The starting design is a nanobody of 117 residues that settles into no reliable position on its target, a DUF721 domain-containing protein from Cytophagales, of which the sequence here may be a single domain. All structures and binding effects described below are computed, and none has been measured.

The target sequence is: MAGYNKKGSKRNAGISTLKDSIQEMFKEFKLDAKYKETELIKSWPELMGPMIAKRTTKVFIKDKKMFVKLNSAPLKRELSMSRSKILALFHQKFGEILIEDIVFL

The starting nanobody is: QVQLAESGGGLVQPGGSLRLSCSASGGTDFIAAMGWYRQAPGKQRELVASIFLLVSRLTNYADSVKGRFTISRDNVEKRVYLEMNNLKPEDTAVYYCNAQRLGVNYWGQGTQVTVSS

The predicted pose of the binder on its target:
């Protein structure tokens, strides 16, 4: 019975398995990040209510900041003055710090 | 969990006034808004007035009550009021207090308002 080079084969299989595991980890990380970003954007109208949602034209996440575009300068001023309270709503909702600031455009 | 208690409903003649009160208790620190809805027999529950508790200047009213109803808040307690003036028979309904906390709506049991001669 011929011996087989398990060490060489295992080493090649090990390198391929490690590469596959790293790729799967990155895919899972990207899916988790996208899911959290989607949930953050969806939560803006839910947490702030229809009055503010009606005047919100765009919400997006960049560099752990939530950017919110409003079509009302008075509302933008009012919400900017309450930024820390609004940020606390998101912190409480998600139980972790997913955004560190909210910027009104 | 938020609990809401309404008071101030009753029977009043057309042109009269009533003041509704709603107090919130339990877990109230993150209530973003409170308001009043009403439901007449055979109709859907509709918004009457709401107030944003994080910013005290933001209010919203149904068109049918603008100029007649005023929503306000207590600065110290999680309590809101609905001052209803110049009441009309079409204002007859069960009035429900609503609070929105962390995306969840909470409702009171309702208080009857009847406007009749």
């Amino acid at each position: 019975m011929a011996g087989y080079n398990k060490k060489g084969s295992k080493r090649n299989a090990g390198i391929s398995t490690l590469k596959d595991s790293i790729q799967e980890m990155f895919k899972e990380f990207k899916l988790d990040a996208k899911y959290k970003e989607t949930e953050l954007i969806k939560s803006w109208p839910e947490l702030m209510g229809p009055m503010i949602a009606k005047r919100t034209t765009k919400v997006f996440i960049k560099d752990k900041k939530m950017f919110v575009k409003l079509n009302s300068a008075p509302l933008k001023r009012e919400l900017s003055m309450s930024r820390s309270k609004i940020l606390a709503l998101f912190h409480q909702k998600f139980g972790e710090i997913l955004i560190e600031d909210i910027v009104f455009l | 969990q938020v609990q809401l208690a309404e008071s101030g409903g009753g029977l009043v003649q057309p042109g009269g006034s009533l003041r509704l009160s709603c107090s919130a208790s339990g877990g109230t620190d993150f209530i973003a808004a409170m308001g009043w809805y009403r439901q007449a027999p055979g109709k859907q529950r509709e918004l009457v007035a709401s107030i944003f508790l994080l910013v005290s200047r933001l209010t919203n009213y149904a068109d049918s009550v603008k100029g007649r109803f005023t929503i306000s808040r207590d600065n110290v307690e999680k309590r809101v009021y609905l001052e209803m003036n110049n009441l009309k028979p079409e204002d007859t309904a069960v009035y429900y207090c609503n609070a929105q906390r962390l995306g969840v709506n909470y409702w009171g049991q309702g208080t009857q308002v009847t406007v009749s001669s």

Residues are numbered sequentially along each chain, without an antibody numbering scheme. Each trial is built on the best design so far, the current lead, and compared with it.

The first trial pairs T59→L in the binder's CDR2 loop with L102→I in CDR3, neither old residue having contacts that can be trusted. The variant's predicted engagement with the target fades. Its placement is also uncertain, so contacts cannot explain the loss, and the starting design stays.

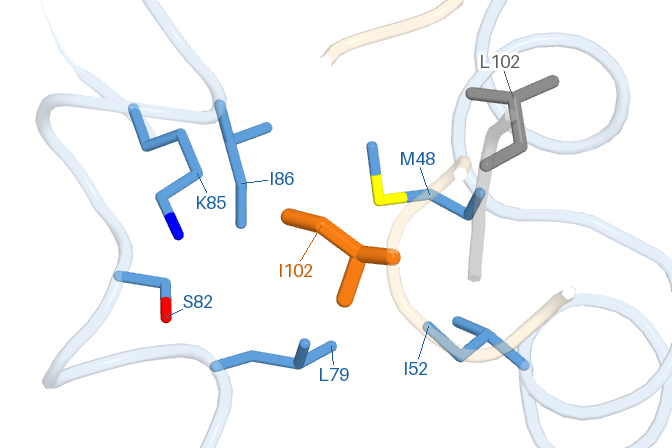
L102→I near target residues M48, I52, L79 and I86, with the old binder laid onto the new pose, the old side chain gray, the new one orange and the target's residues blue. These views use one predicted model apiece and draw its polar contacts as dashes; the text follows the consensus of the predictions, so the two can differ.

The swap L102→V, made alone, shortens the same unplaced CDR3 leucine. With it, the binder is expected to bind less tightly, and again no dependable pose emerges. Valine and isoleucine both branch close to the backbone, a shape that may suit this loop poorly.

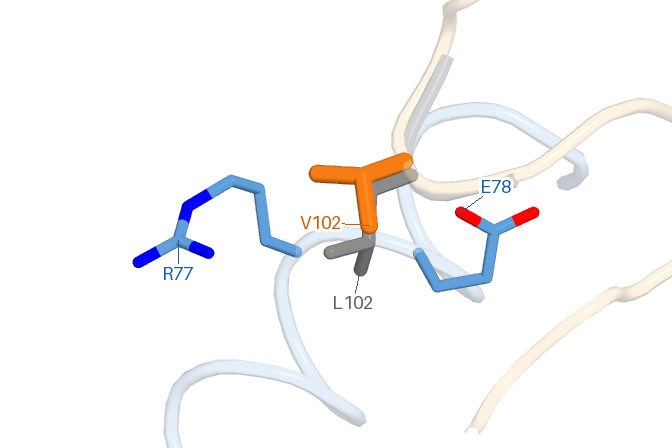
L102→V near target residues R77 and E78, with the old binder laid onto the new pose.

In CDR1, A33→V enlarges an alanine whose partners are likewise unknown. For this binder, the swap is predicted to help binding, and it is carried forward. The nanobody now takes a defined position, with V33 brushing target M48 and G49. So light a contact suggests that valine may act partly by steadying the binder's loops.

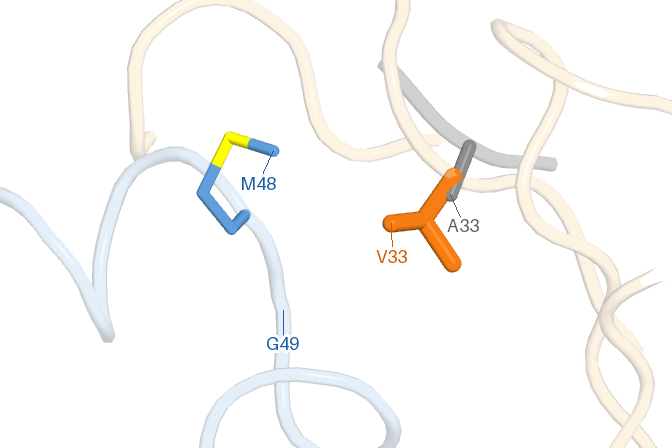
A33→V beside target residues M48 and G49.

Next, F30→V replaces a CDR1 phenylalanine that rests against A88, L89 and Q92 on a target helix. The variant is modelled as a much weaker hit than the current lead, and is dropped. The pose becomes unreliable, probably because valine, although hydrophobic, is too short to cover the surface reached by the ring.

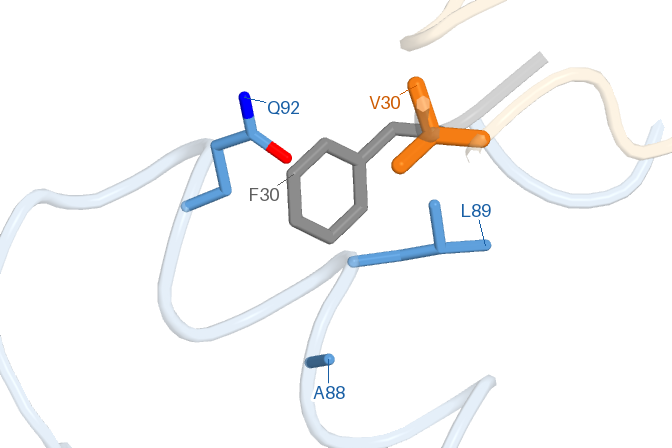
F30→V beside target residues A88, L89 and Q92.

The swap F30→N puts a small amide in place of that ring, while R57→S shortens a CDR2 arginine with no lasting target partner. Together they appear to impair modelled binding. The binder cannot be placed with confidence; lost packing at position 30 is a plausible cause, though the two swaps are not separated.

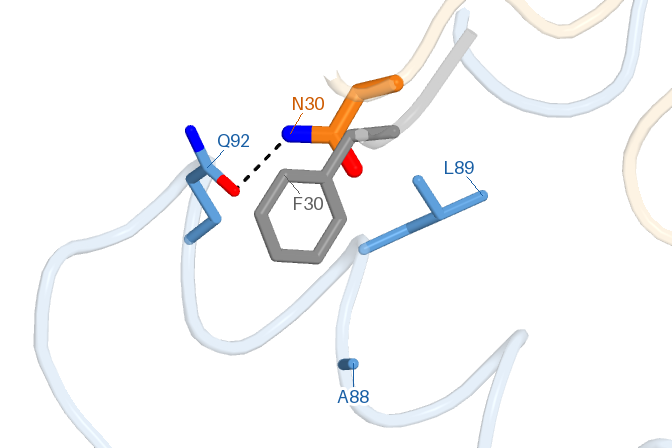
F30→N beside target residues A88, L89 and Q92.

On its own, R57→L exchanges the same unengaged arginine for a hydrophobic residue. Predicted affinity is about level, and the current lead keeps R57. Leucine finds no consistent partner either, although the neighbouring binder residue L58 now meets target I52. The side chain at position 57 seems to matter little here.

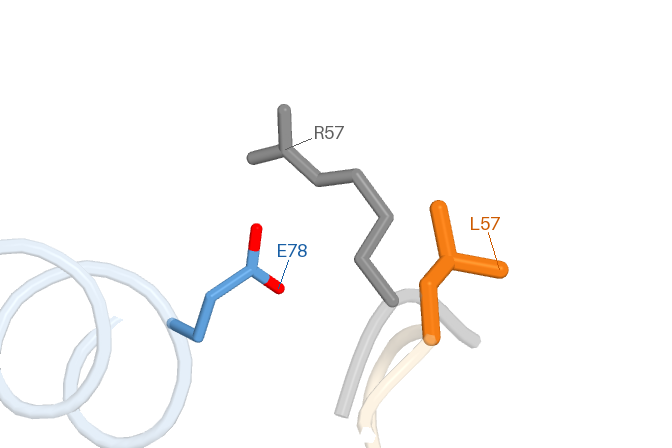
R57→L near target residue E78.

Two CDR2 swaps follow, L54→K and T59→F. The leucine lightly touches target S82, K85, I86 and L89, and the threonine grazes target M51. Computed engagement weakens, and neither swap is kept. No clear pose remains. A charge near target K85 and its hydrophobic neighbours could be responsible, as could the added bulk at position 59.

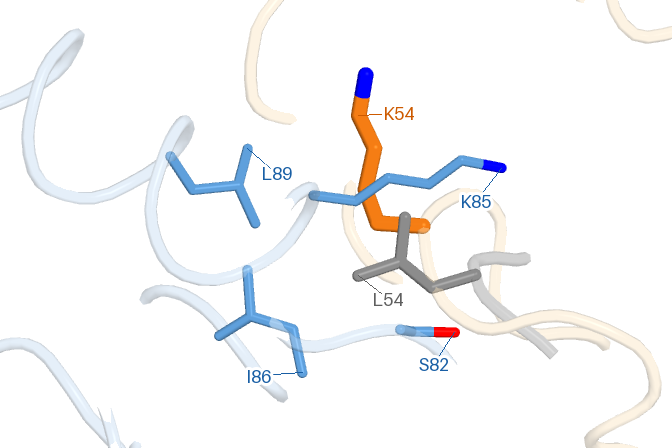
L54→K beside target residues S82, K85, I86 and L89.

Also in CDR2, I51→T puts a smaller, polar residue in place of an isoleucine that has no regular contact with the target. The binder is expected to bind much more tightly, and the current lead now carries both A33→V and I51→T. T51 only skims target M51, but binder S56 gains hydrogen bonds to target E78, through backbone as well as side chain. The benefit is therefore likely indirect, with threonine letting the loop settle into a shape that reaches the glutamate.

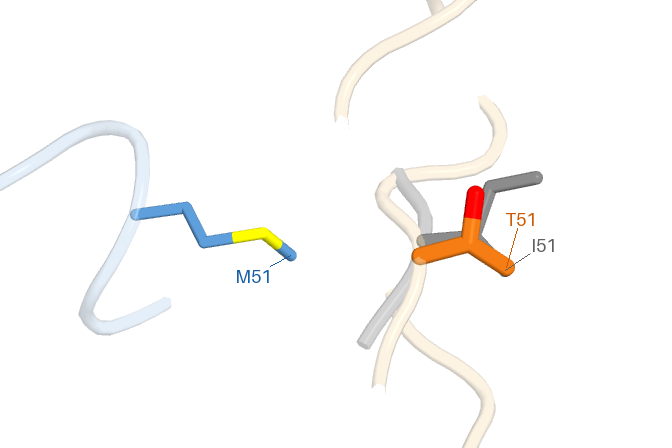
I51→T beside target residue M51.

The swap L102→N alters the CDR3 leucine, which in the current lead nestles against target L47, L89 and Q92. It is predicted to hinder binding severely, and leucine stays. The variant has no trustworthy placement. Asparagine is close to leucine in size but polar, so it probably cannot replace hydrophobic packing against the target's leucines.

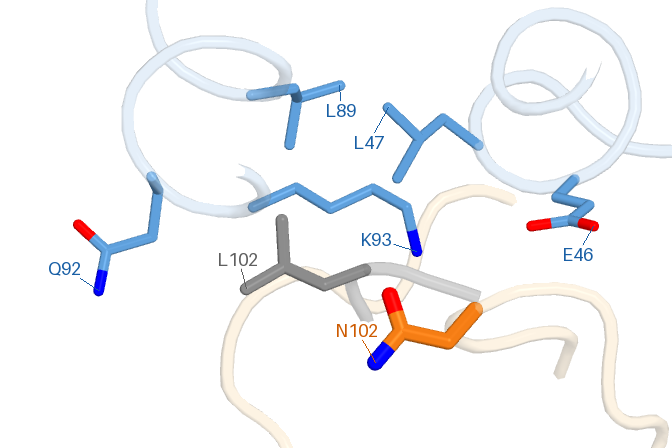
L102→N among target residues E46, L47, L89, Q92 and K93.

Another trial combines F30→R, at the ring lying on target A88, L89 and Q92, with T59→V, at the threonine just reaching target M51. In the prediction this is a far weaker hit than the current lead. The pose is lost. Arginine has ample length, but its charge may suit that largely nonpolar patch poorly; a contribution from V59 cannot be excluded.

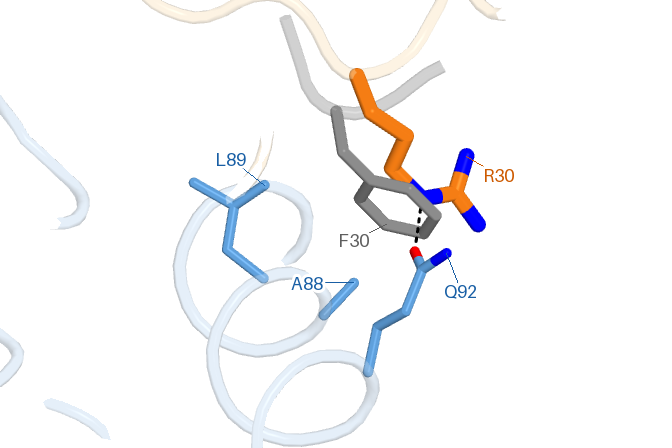
F30→R beside target residues A88, L89 and Q92.

With S56→F, an aromatic ring replaces the CDR2 serine that hydrogen-bonds to target E78. The swap appears to impair computed binding greatly, and is set aside. F56 makes only glancing contact with E78, while binder L102 trades its packing on target L89 for K93. Loss of the hydrogen bonds is a likely cause, perhaps compounded by bulk that shifts the binder.

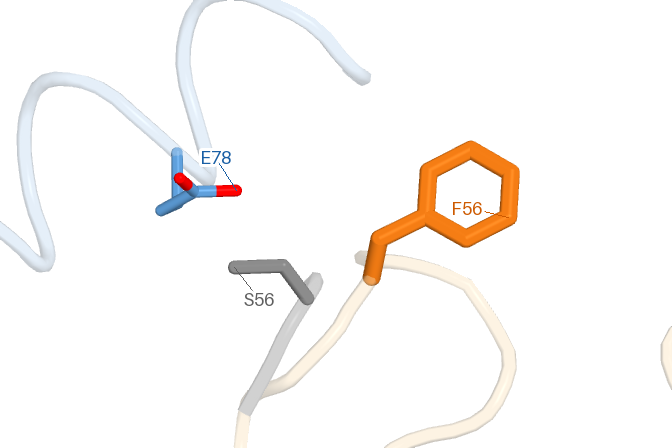
S56→F beside target residue E78.

The swaps F52→L and L102→D come together. The CDR2 phenylalanine lies against target M48, I52 and L79, and the CDR3 leucine against target L47, L89 and Q92. Predicted affinity falls sharply, leaving the current lead unchanged. No credible pose is found. By analogy with asparagine, aspartate among the target's leucines is the natural suspect, though this trial does not isolate it.

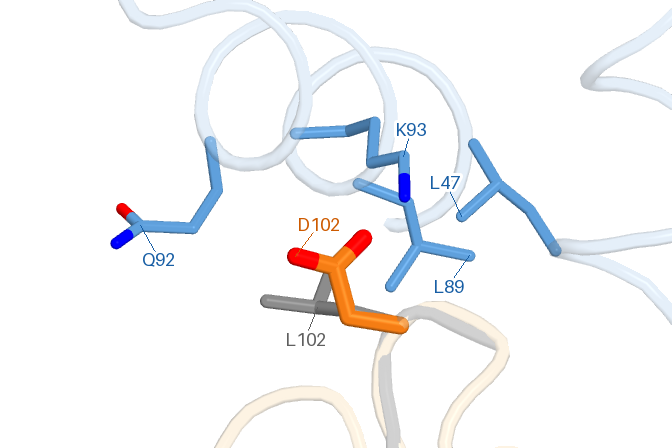
L102→D near target residues L47, L89, Q92 and K93, with the variant laid onto the earlier design's pose.

The swap S56→G removes the side chain from the serine bonded to target E78. The variant's modelled engagement fades, and serine is retained. G56 merely brushes E78. Binder L58 gains packing on target L75, and binder L102 leaves target L47 for packing and a backbone hydrogen bond with K93. Since both a larger and a smaller residue do worse, serine's hydrogen bonding probably matters in this pose, and glycine may also loosen the loop.

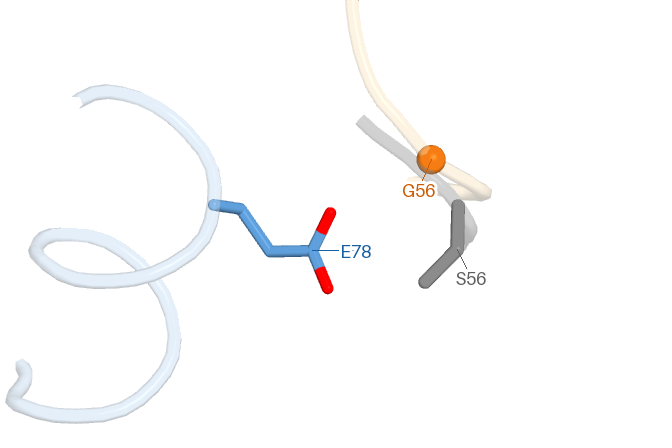
S56→G beside target residue E78.

The swap F30→N returns, now with V55→K in CDR2. The phenylalanine covers target A88, L89 and Q92, and the valine sits against target E78 and L79. With this pair, the binder is expected to bind far less tightly, and its position becomes indeterminate. Lysine might in principle pair with E78, but it also brings charge beside L79, which may add to the cost of losing the ring.

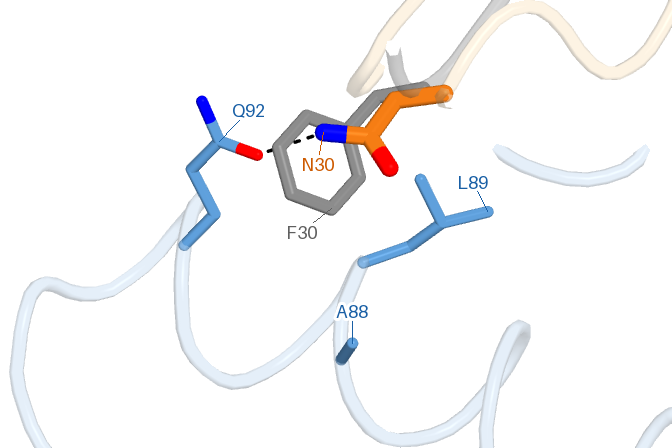
F30→N with target residues A88, L89 and Q92.

At the start of CDR2, S50→R replaces a serine in faint contact with target M51. For this binder, the swap is predicted to hinder binding strongly, and it is discarded. The complex loses its defined arrangement, possibly because a long, charged side chain cannot be accommodated so near the methionine.

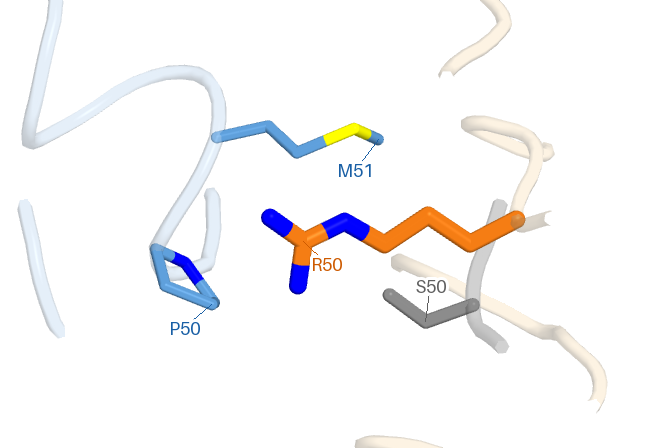
S50→R beside target residues P50 and M51.

The pair F30→M and F52→L exchanges the ring on target A88, L89 and Q92 and the ring on target M48, I52 and L79. The variant is modelled as a hit comparable to the current lead, which stays. M30 keeps the same partners, while L52 lies against target M51 and I52. Binder V55 moves from target E78 to M48 and takes over from L54 a backbone hydrogen bond to target S82. Binder L54 now meets target K85, and S56 loses its backbone bond to E78. A long nonpolar side chain thus seems sufficient at position 30, and CDR2 seems able to rearrange around a smaller residue 52.

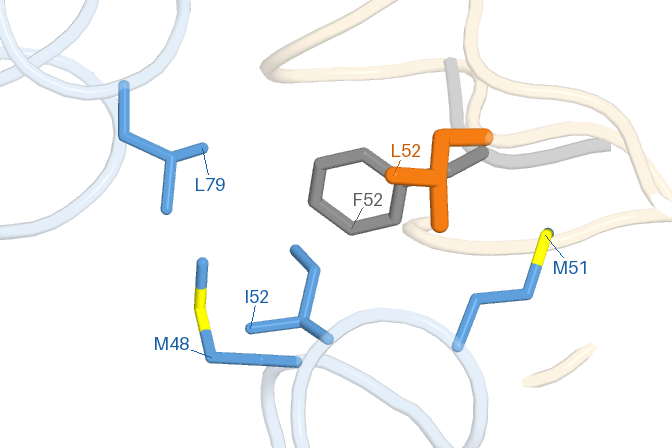
F52→L among target residues M48, M51, I52 and L79.

The same two rings, with the same partners, are exchanged in F30→Y and F52→D. The pair appears to improve predicted binding, and both swaps are kept. Y30 holds target A88, L89 and Q92, whereas D52 rests on target M51, away from the ring's former partners. Binder V55 gains packing on target S82 and I86 and gives up E78. The backbone hydrogen bond to E78 passes from binder S56 to R57, and that from L54 to target S82 is lost. Valine may be settling further into the hydrophobic surface the ring has vacated, but neither swap can be credited alone.

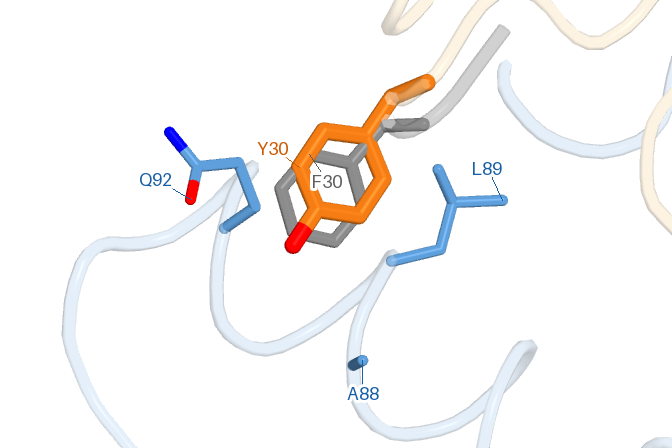
F30→Y beside target residues A88, L89 and Q92.

This variant, carrying F30→Y, A33→V, I51→T and F52→D, is the best design overall. It has a confidently modelled interface and is predicted to bind far better than the start.

Its sequence is: QVQLAESGGGLVQPGGSLRLSCSASGGTDYIAVMGWYRQAPGKQRELVASTDLLVSRLTNYADSVKGRFTISRDNVEKRVYLEMNNLKPEDTAVYYCNAQRLGVNYWGQGTQVTVSS

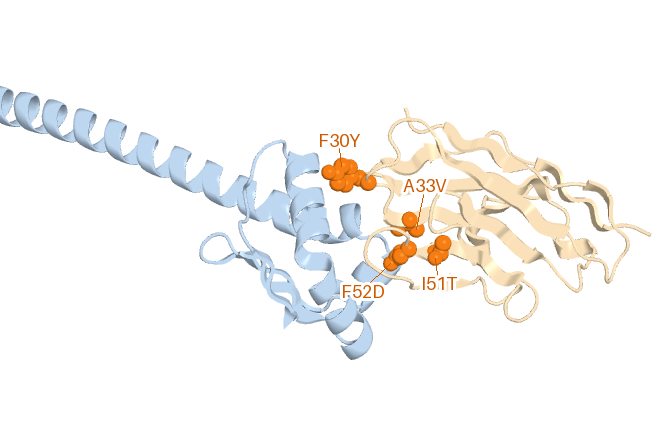
The whole final complex, with the target pale blue, the binder pale orange and the side chains that differ from the start as orange spheres.

The predictions favor a binder that covers the target's largely hydrophobic helical surface using all three loops. Binder position 30 needs a large, uncharged side chain, such as phenylalanine, tyrosine or methionine, against target A88, L89 and Q92. Position 102 does best with leucine, which contacts target L47, L89, Q92 and K93 and forms a backbone hydrogen bond to K93. In CDR2, nonpolar residues supply much of the packing: L54 on target L89, V55 on M48, L79, S82 and I86, and L58 on M51, R55 and L75. Binder D52 and framework N60 also meet target M51, and position 52 need not be aromatic.

The predictions also favor valine at 33 and threonine at 51, probably for loop shape, and a CDR2 that hydrogen-bonds to target E78, through serine 56 or, in the best design, a backbone bond at 57. They argue against short or charged residues at 30, polar or beta-branched residues at 102, phenylalanine or glycine at 56, and arginine at 50. Lysine at 54 or 55 is also best avoided, though that evidence comes only from paired swaps.